# Reading a nanobody interface one change at a time

The target is an ASCH domain-containing protein from Actinomycetes.

Target sequence, possibly a single domain of the protein: MWPRIGALRTLALGTPGELRATLNTLVLAGVKTATAGRLAEYAEEGEELEQVGERLVLVDDNDALAGVVEITGVEVVRFGDVPWEFARAEGEGDRSIEEWRAGHSAYWARLGTPVDDDTPIVCLRLRLVSGGEGGVASGDLGT

Starting nanobody, numbered sequentially along the chain: QVQLQESGGGLVQAGGSLRLSCAASGNTSNILLTGWYRQAPGKEREFVAAITTGGVASYADSVKGRFTISRDNAKNTVYLQMNSLKPEDTAVYYCASGGQKYWGQGTQVTVSS

Folding the sequences together gives this model.
Amino acid sequence: MWPRIGALRTLALGTPGELRATLNTLVLAGVKTATAGRLAEYAEEGEELEQVGERLVLVDDNDALAGVVEITGVEVVRFGDVPWEFARAEGEGDRSIEEWRAGHSAYWARLGTPVDDDTPIVCLRLRLVSGGEGGVASGDLGT
Amino acid sequence: QVQLQESGGGLVQAGGSLRLSCAASGNTSNILLTGWYRQAPGKEREFVAAITTGGVASYADSVKGRFTISRDNAKNTVYLQMNSLKPEDTAVYYCASGGQKYWGQGTQVTVSS
Repeated sequence: MWPRIGALRTLALGTPGELRATLNTLVLAGVKTATAGRLAEYAEEGEELEQVGERLVLVDDNDALAGVVEITGVEVVRFGDVPWEFARAEGEGDRSIEEWRAGHSAYWARLGTPVDDDTPIVCLRLRLVSGGEGGVASGDLGT
Repeated sequence: QVQLQESGGGLVQAGGSLRLSCAASGNTSNILLTGWYRQAPGKEREFVAAITTGGVASYADSVKGRFTISRDNAKNTVYLQMNSLKPEDTAVYYCASGGQKYWGQGTQVTVSS
């Protein structure tokens, strides 16, 4: 089960460290409006698919709130069928669907969870709801 | 609130087949992913297979090619067809929906050599 902050599931992008920090920065800048995961991970973790309108807490390496996003789309497609429009919405600098597939295939292989063209992928669309200014009221240094 | 009821377990010889059913009742409108899990004595519960309401399926490596998950949305029922069964498939099989929120009671599958 993925961690919760309050009633909300957390969204932990990429692997801890520089990749997560970079991906979080892209979401907070409004550049990254999509993210992809393996359907098998949901099932293995015992997690339901996200629903349109669901809010998630974007987290850093300490599981601390970096921002809040809202899910605006959920589709499950085969890896080989992920469209370029989705890959572009991920905002990660890929210049073609082939580059996106190569990068994500390598990513999941490094994690020991390799994918092929038939692997089901959960394609989430999202938007930033509130920024990662530490989640405190403006001017409040005592939190 | 959702209730899940498994059925179809039993005793079968190695190489045989069984079909498990998971019937859902109650308010299923927010159920998007249903899965089968199993637990053998002295082992942790492990993922077997899952299916979306749209019919997209995922499988554990240990059952790929032998097990098929399917669903009948009109009956709110998910099935697990288990072929080429092995003694190591012996376990209590559970269906779950809504992530880990709703669980069935489990059904025993025993595969004898």

All structures and binding effects described here come from computation, and none is an experimental finding.

## The CDR2 and CDR1 loops

Round 1. In the binder's CDR2, Ala57 grazes the target's Pro120, while Ser58 rests against the target's Leu39 and Ala40. What does A57V/S58F do to the starting design, our first reference?

Prediction: The pair is predicted to be strongly deleterious. The model cannot place this binder with confidence, so there are no new contacts to interpret. Added bulk beside the target's helix may be the trouble, but the effects of the two changes cannot be separated.

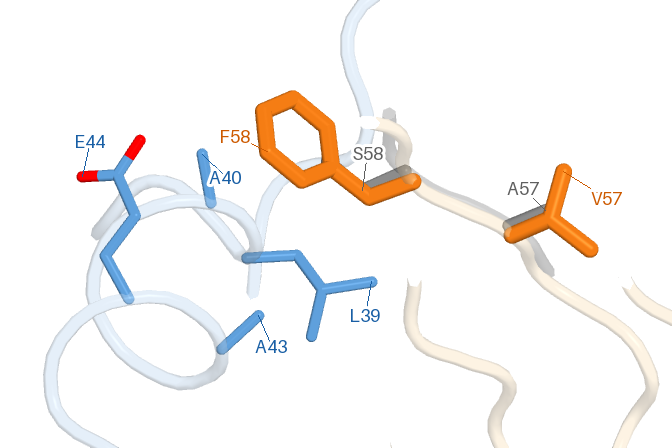
A57V/S58F near the target's Leu39, Ala40, Ala43 and Glu44, with old side chains in gray, new ones in orange and target residues in blue. Throughout, dashed lines are the polar contacts of just the one model drawn; the discussion ignores those that don't recur across predictions.

Round 2. Asn30, in the binder's CDR1, makes only glancing contact with the target's Glu48 and Gln51. How does N30G, which removes its side chain, compare?

Prediction: N30G is predicted to be beneficial and becomes the reference. Gly30 brushes the same target residues, so the contacts do not explain the gain. Glycine can adopt backbone angles that are costly for other residues, which may help the loop settle.

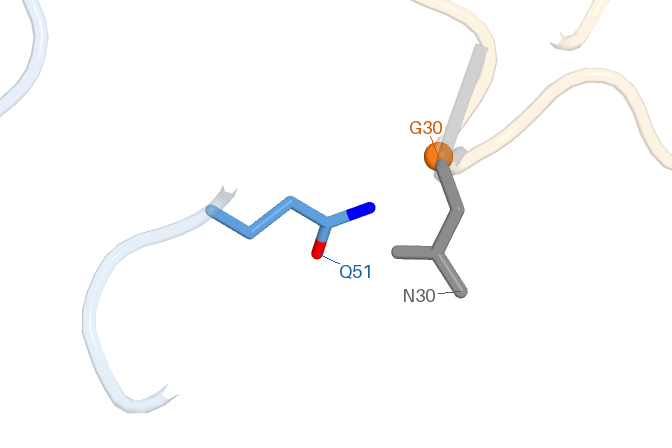
N30G beside the target's Gln51.

## CDR3 and its partner Gly46

Round 3. The binder's Gln100, in CDR3, lies against the target's Gly46, and their backbones share a hydrogen bond. With several target glutamates nearby, what follows from the positive charge of Q100R?

Prediction: A strongly deleterious effect is predicted. Arg100 still touches Gly46, but the backbone hydrogen bond disappears, and the binder's framework residue Tyr37 loses its packing against the target's Ala43. No salt bridge appears in return. The longer side chain probably disturbs a close backbone fit.

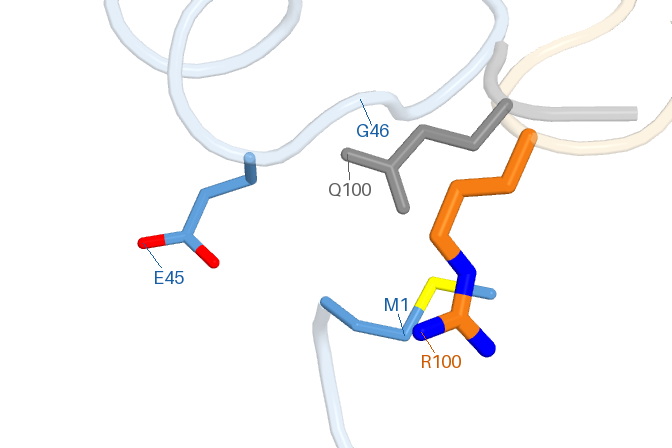
Q100R with the target's Met1, Glu45 and Gly46.

Round 4. Thr52, in the binder's CDR2, sits against the target's Leu39, and the reference still has Gln100 bonded to the target's Gly46. What happens with T52N/Q100R?

Prediction: This combination, too, is predicted to be strongly deleterious. Asn52 leaves Leu39 and only skims the target's Val76, while Arg100 again lacks the backbone bond. Asparagine has no methyl group to offer a leucine, but Q100R does so poorly alone that the share of T52N is unknown.

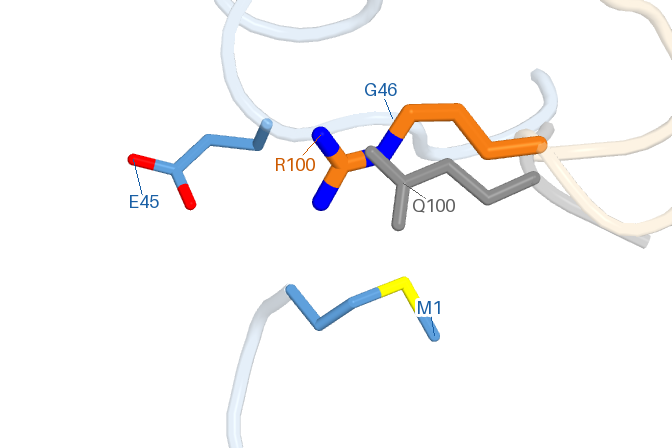
Q100R, one of this round's changes, near the target's Met1, Glu45 and Gly46.

## Around the target's Glu48 and Leu39

Round 5. Leu32, in the binder's CDR1, hydrogen-bonds through its backbone to the target's Glu48 and presses against Glu48, Leu49 and Gln51. How does the smaller, polar side chain of L32N fare?

Prediction: The change is predicted to be beneficial, and the reference now carries N30G/L32N. Asn32 keeps the backbone bond and the contact with Leu49. Nearby, the binder's Gly30 gains a backbone hydrogen bond to the target's Gln51, and the binder's Leu33 reaches the target's Ala43. Asparagine may suit these largely polar surroundings and let the whole loop seat more closely.

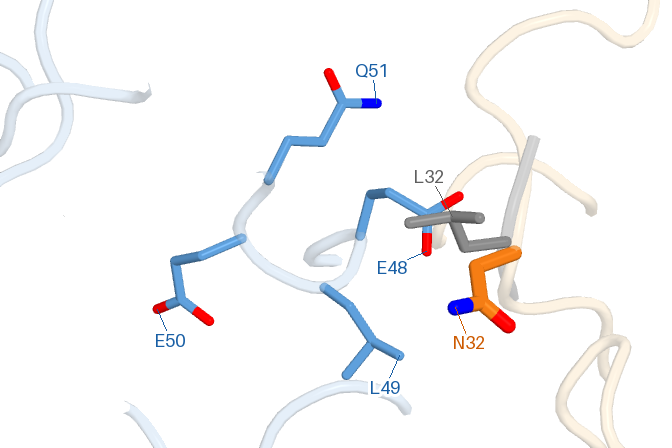
L32N alongside the target's Glu48, Leu49, Glu50 and Gln51.

Round 6. The binder's Ser58 now leans on the target's Leu39, and Gly98 in CDR3 lies at the fringe of the target's Gly46 and Glu48. What is the effect of S58D/G98N?

Prediction: Together they are predicted to be strongly deleterious. Asp58 hydrogen-bonds to the backbone of the target's Ala40 and contacts Ala40 and Pro120, while Asn98 merely grazes Glu48. The binder's Thr52 picks up the target's Val76, but its Leu33 comes away from the target's Tyr42 and Ala43. The binder seems to shift at the expense of nonpolar packing, and either change could be responsible.

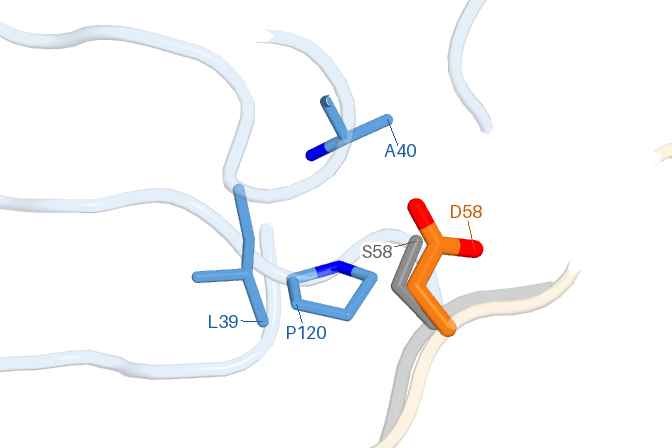
S58D with the target's Leu39, Ala40 and Pro120.

Round 7. The backbone of the binder's Gly30 hydrogen-bonds to the target's Gln51. What does the small hydroxyl side chain of G30S do here?

Prediction: G30S is predicted to be strongly deleterious. The bond is lost, leaving Ser30 in faint contact with the target's Glu48 and Gln51, and the binder's Leu33 no longer meets the target's Ala43. Since glycine also outperforms asparagine here, the loop plausibly needs its backbone freedom.

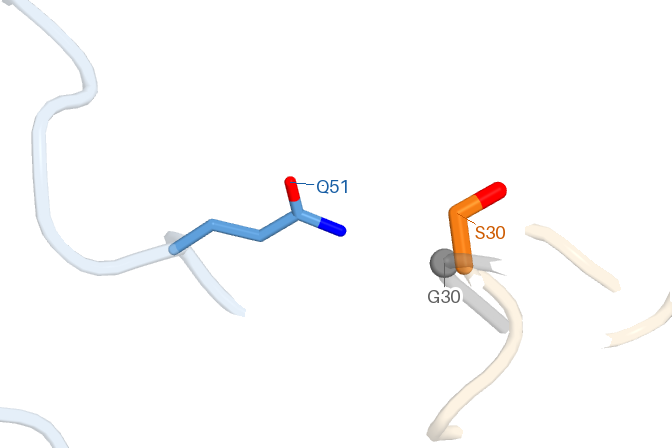
G30S next to the target's Gln51.

Round 8. The binder's Ile31 makes only marginal contact with the target's Glu48. How does the design respond when I31P stiffens this part of CDR1?

Prediction: The response is predicted to be deleterious. Pro31 is just as peripheral, but the neighboring Gly30 loses its bond to the target's Gln51, and the binder's Tyr37 stops packing against the target's Ala43. Proline restricts the backbone, so it likely acts by reshaping the loop. A residue can matter while hardly touching the target.

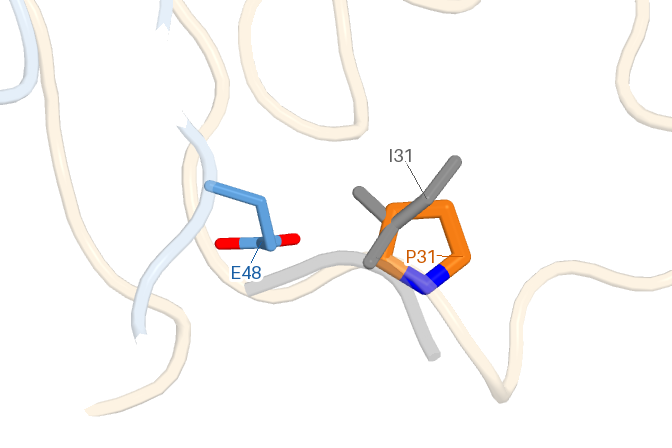
I31P near the target's Glu48.

Round 9. The binder's Asn32 has a backbone bond to the target's Glu48 and rests on Leu49, while the binder's Gly98 skims the target's Gly46 and Glu48. What comes of N32G/G98D?

Prediction: The model predicts a strongly deleterious result. Gly32 keeps only a trace of contact with Glu48, and Asp98 puts a negative charge close to that same glutamate. The binder's Gly30 also loses the target's Gln51 bond, and its Leu33 parts from the target's Ala43. A slacker CDR1 and charge repulsion are both plausible causes.

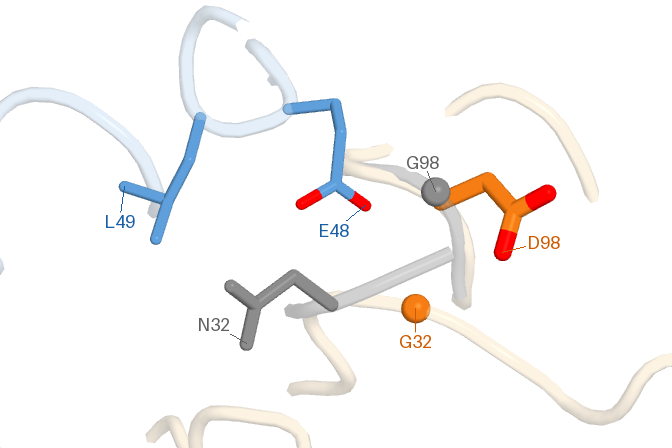
N32G/G98D around the target's Glu48 and Leu49.

Round 10. In the binder's CDR3, Gly98 and Gly99 both lightly brush the target's Gly46 and Glu48, with Gly99 also near Glu47. What if G98D/G99N gives each a side chain?

Prediction: These changes are predicted to be strongly deleterious. Asp98 forms a backbone hydrogen bond to Glu48 but again brings like charges together. Asn99 contacts the target's Met1 and Glu48 and bonds to the Glu48 backbone. Meanwhile, the binder's Leu33 and Tyr37 both lose their packing on the target's Ala43. The new bonds apparently fail to make up for the repulsion or the disturbed fit.

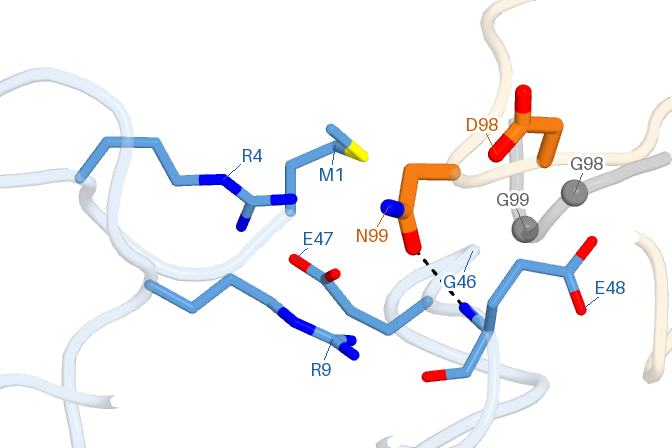
G98D/G99N, with the old binder laid onto the new pose, among the target's Met1, Arg4, Arg9, Gly46, Glu47 and Glu48.

Round 11. The binder's Ser58 touches the target's Leu39 in the reference. How does an aromatic ring do at this position when S58Y is made alone?

Prediction: S58Y is predicted to be strongly deleterious. Tyr58 lies against the target's Ala40 instead of Leu39. The binder's Leu33 and Tyr37 lose packing against the target's Ala43, and its framework residue Phe47 loses the target's Glu44. The ring probably props the binder away from the helix, which would also fit the result with Phe58 in round 1.

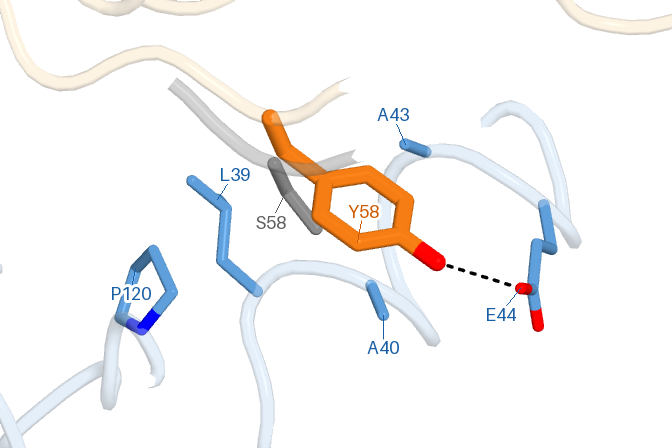
S58Y with the target's Leu39, Ala40, Ala43, Glu44 and Pro120.

Round 12. The binder's Gly98 has only slight contact with the target's Gly46 and Glu48. What does the large, uncharged side chain of G98Y bring?

Prediction: The predicted effect is strongly deleterious, and no reliable binding arrangement emerges. Designs with asparagine or aspartate here also fare badly, though each carries a second change. A shortage of room, or a need for glycine's flexibility, would fit all of them better than charge alone.

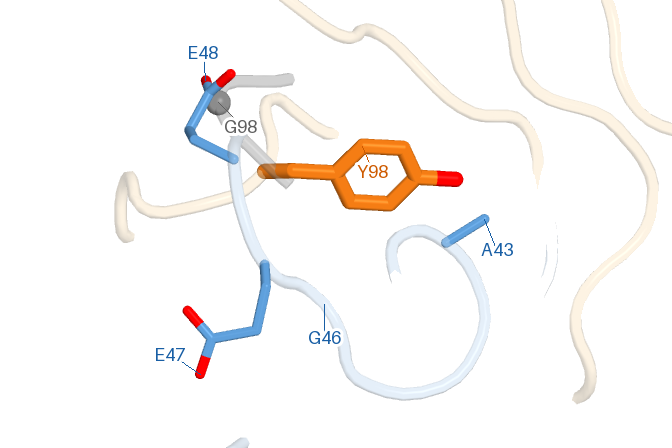
G98Y near the target's Ala43, Gly46, Glu47 and Glu48.

Round 13. The binder's Gly30 still holds its backbone bond to the target's Gln51. What does G30A do by adding just a methyl group?

Prediction: Even this is predicted to be strongly deleterious. Ala30 loses the bond and only grazes the target's Glu48 and Gln51, although the binder's Ser58 regains the target's Ala40. With asparagine, serine and alanine all behind glycine, having any side chain here seems to be the problem.

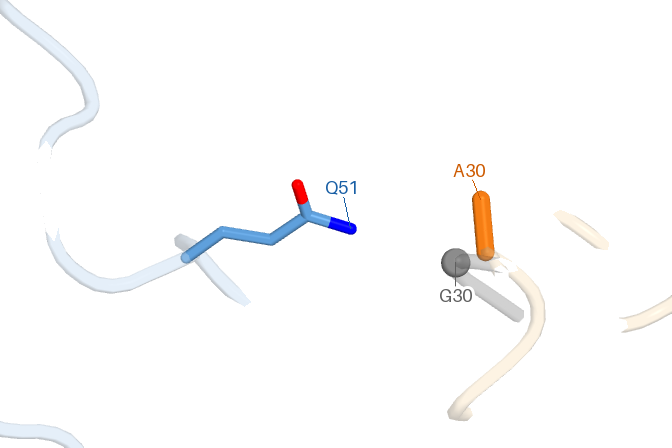
G30A beside the target's Gln51.

## The nonpolar patches facing CDR1 and CDR2

Round 14. The binder's Asn32 and Leu33 both make backbone hydrogen bonds to the target's Glu48. Asn32 also touches the target's Leu49, and Leu33 nestles against Leu39, Tyr42 and Ala43. How does N32R/L33V compare?

Prediction: The pair is predicted to be strongly deleterious, and the modelled placement is too uncertain to read contacts from. Arginine may crowd the loop, and valine may be too short to reach the helix, but this round cannot distinguish the two.

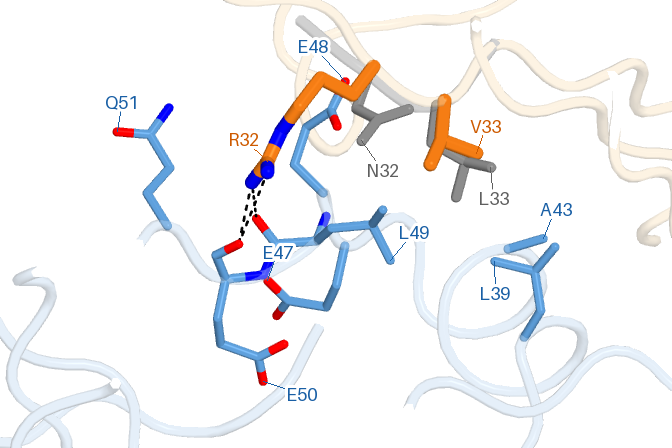
N32R/L33V with the target's Leu39, Ala43 and the stretch from Glu47 to Gln51.

Round 15. In the binder's CDR2, Val56 lies on the target's Val76 and Pro120, and Ser58 on the target's Leu39. What results from V56F/S58A, which enlarges one side chain and trims the other?

Prediction: This pairing is predicted to be beneficial and is carried into the reference. Phe56 covers the target's Val76, Val77 and Pro120, while Ala58 fits against Leu39 and Ala40. The binder's Leu33 takes over the contact with the target's Leu49 from Asn32, and its Gln100 reaches the target's Met1, though its Tyr37 loses packing against Ala43. Better coverage of nonpolar surface is a likely reason, but neither change is tested alone.

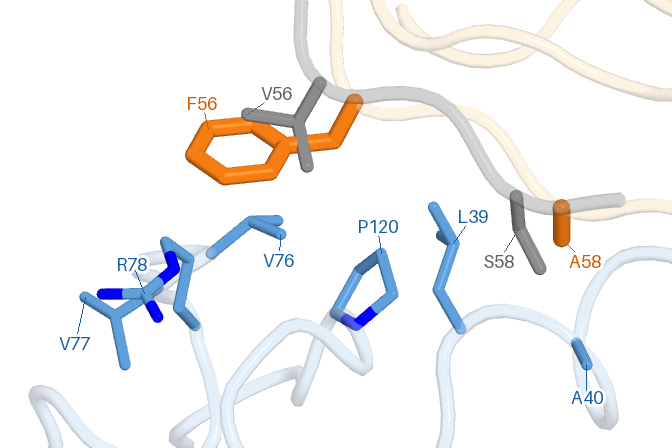
V56F/S58A against the target's Leu39, Ala40, Val76, Val77, Arg78 and Pro120.

Round 16. The binder's Leu33 now touches the target's Tyr42, Ala43 and Leu49, and its backbone bonds to Glu48. What does L33V do by itself?

Prediction: Shortening this side chain is predicted to be deleterious. Val33 keeps the backbone bond and contacts Glu48 and Leu49, but no longer reaches Tyr42 or Ala43. The binder's Asn32 regains Leu49, while its Gln100 loses the target's Met1. Leucine's extra length appears to be what links the target's helix and the loop after it.

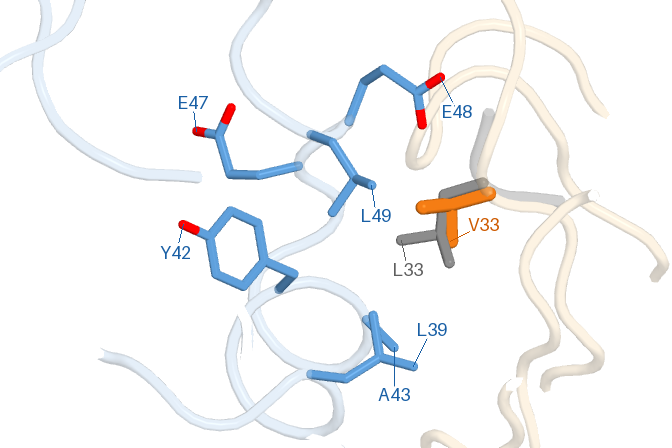
L33V among the target's Leu39, Tyr42, Ala43, Glu47, Glu48 and Leu49.

## What the target asks of a binder

The best design is the round 15 reference, with N30G/L32N/V56F/S58A. It is predicted to be a large improvement on the start, and its interface is modelled with confidence.

Final sequence: QVQLQESGGGLVQAGGSLRLSCAASGNTSGINLTGWYRQAPGKEREFVAAITTGGFAAYADSVKGRFTISRDNAKNTVYLQMNSLKPEDTAVYYCASGGQKYWGQGTQVTVSS

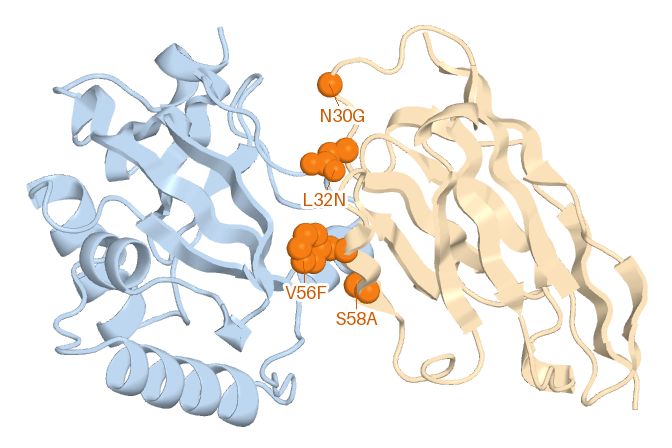
The whole final complex, with the target in pale blue, the binder in pale orange and side chains that differ from the start as orange spheres.

Along the target's loop from Gly46 to Gln51, the predictions favor backbone hydrogen bonds: from the binder's Gly30 to Gln51, from its Asn32 and Leu33 to Glu48, and from its Gln100 to Gly46. They prefer glycine at binder position 30, asparagine over leucine at 32 and glutamine over arginine at 100.

On the target's helix, they favor a nonpolar side chain with leucine's reach at binder position 33 and a small one at 58. The binder's Thr52 rests on the target's Leu39, its Tyr37 bonds to the Ala43 backbone, and its Phe47 lies against Ala43 and Glu44, although none of these three is changed in isolation. An aromatic ring is favored at binder position 56, over the target's Val76, Val77 and Pro120, at least when paired with Ala58.

The predictions argue against side chains at binder position 30, proline at 31, and bulk at 58 or 98. Less certainly, they also discourage negative charge beside the target's Glu48, and new hydrogen bonds that come at the cost of Leu33's fit against the helix.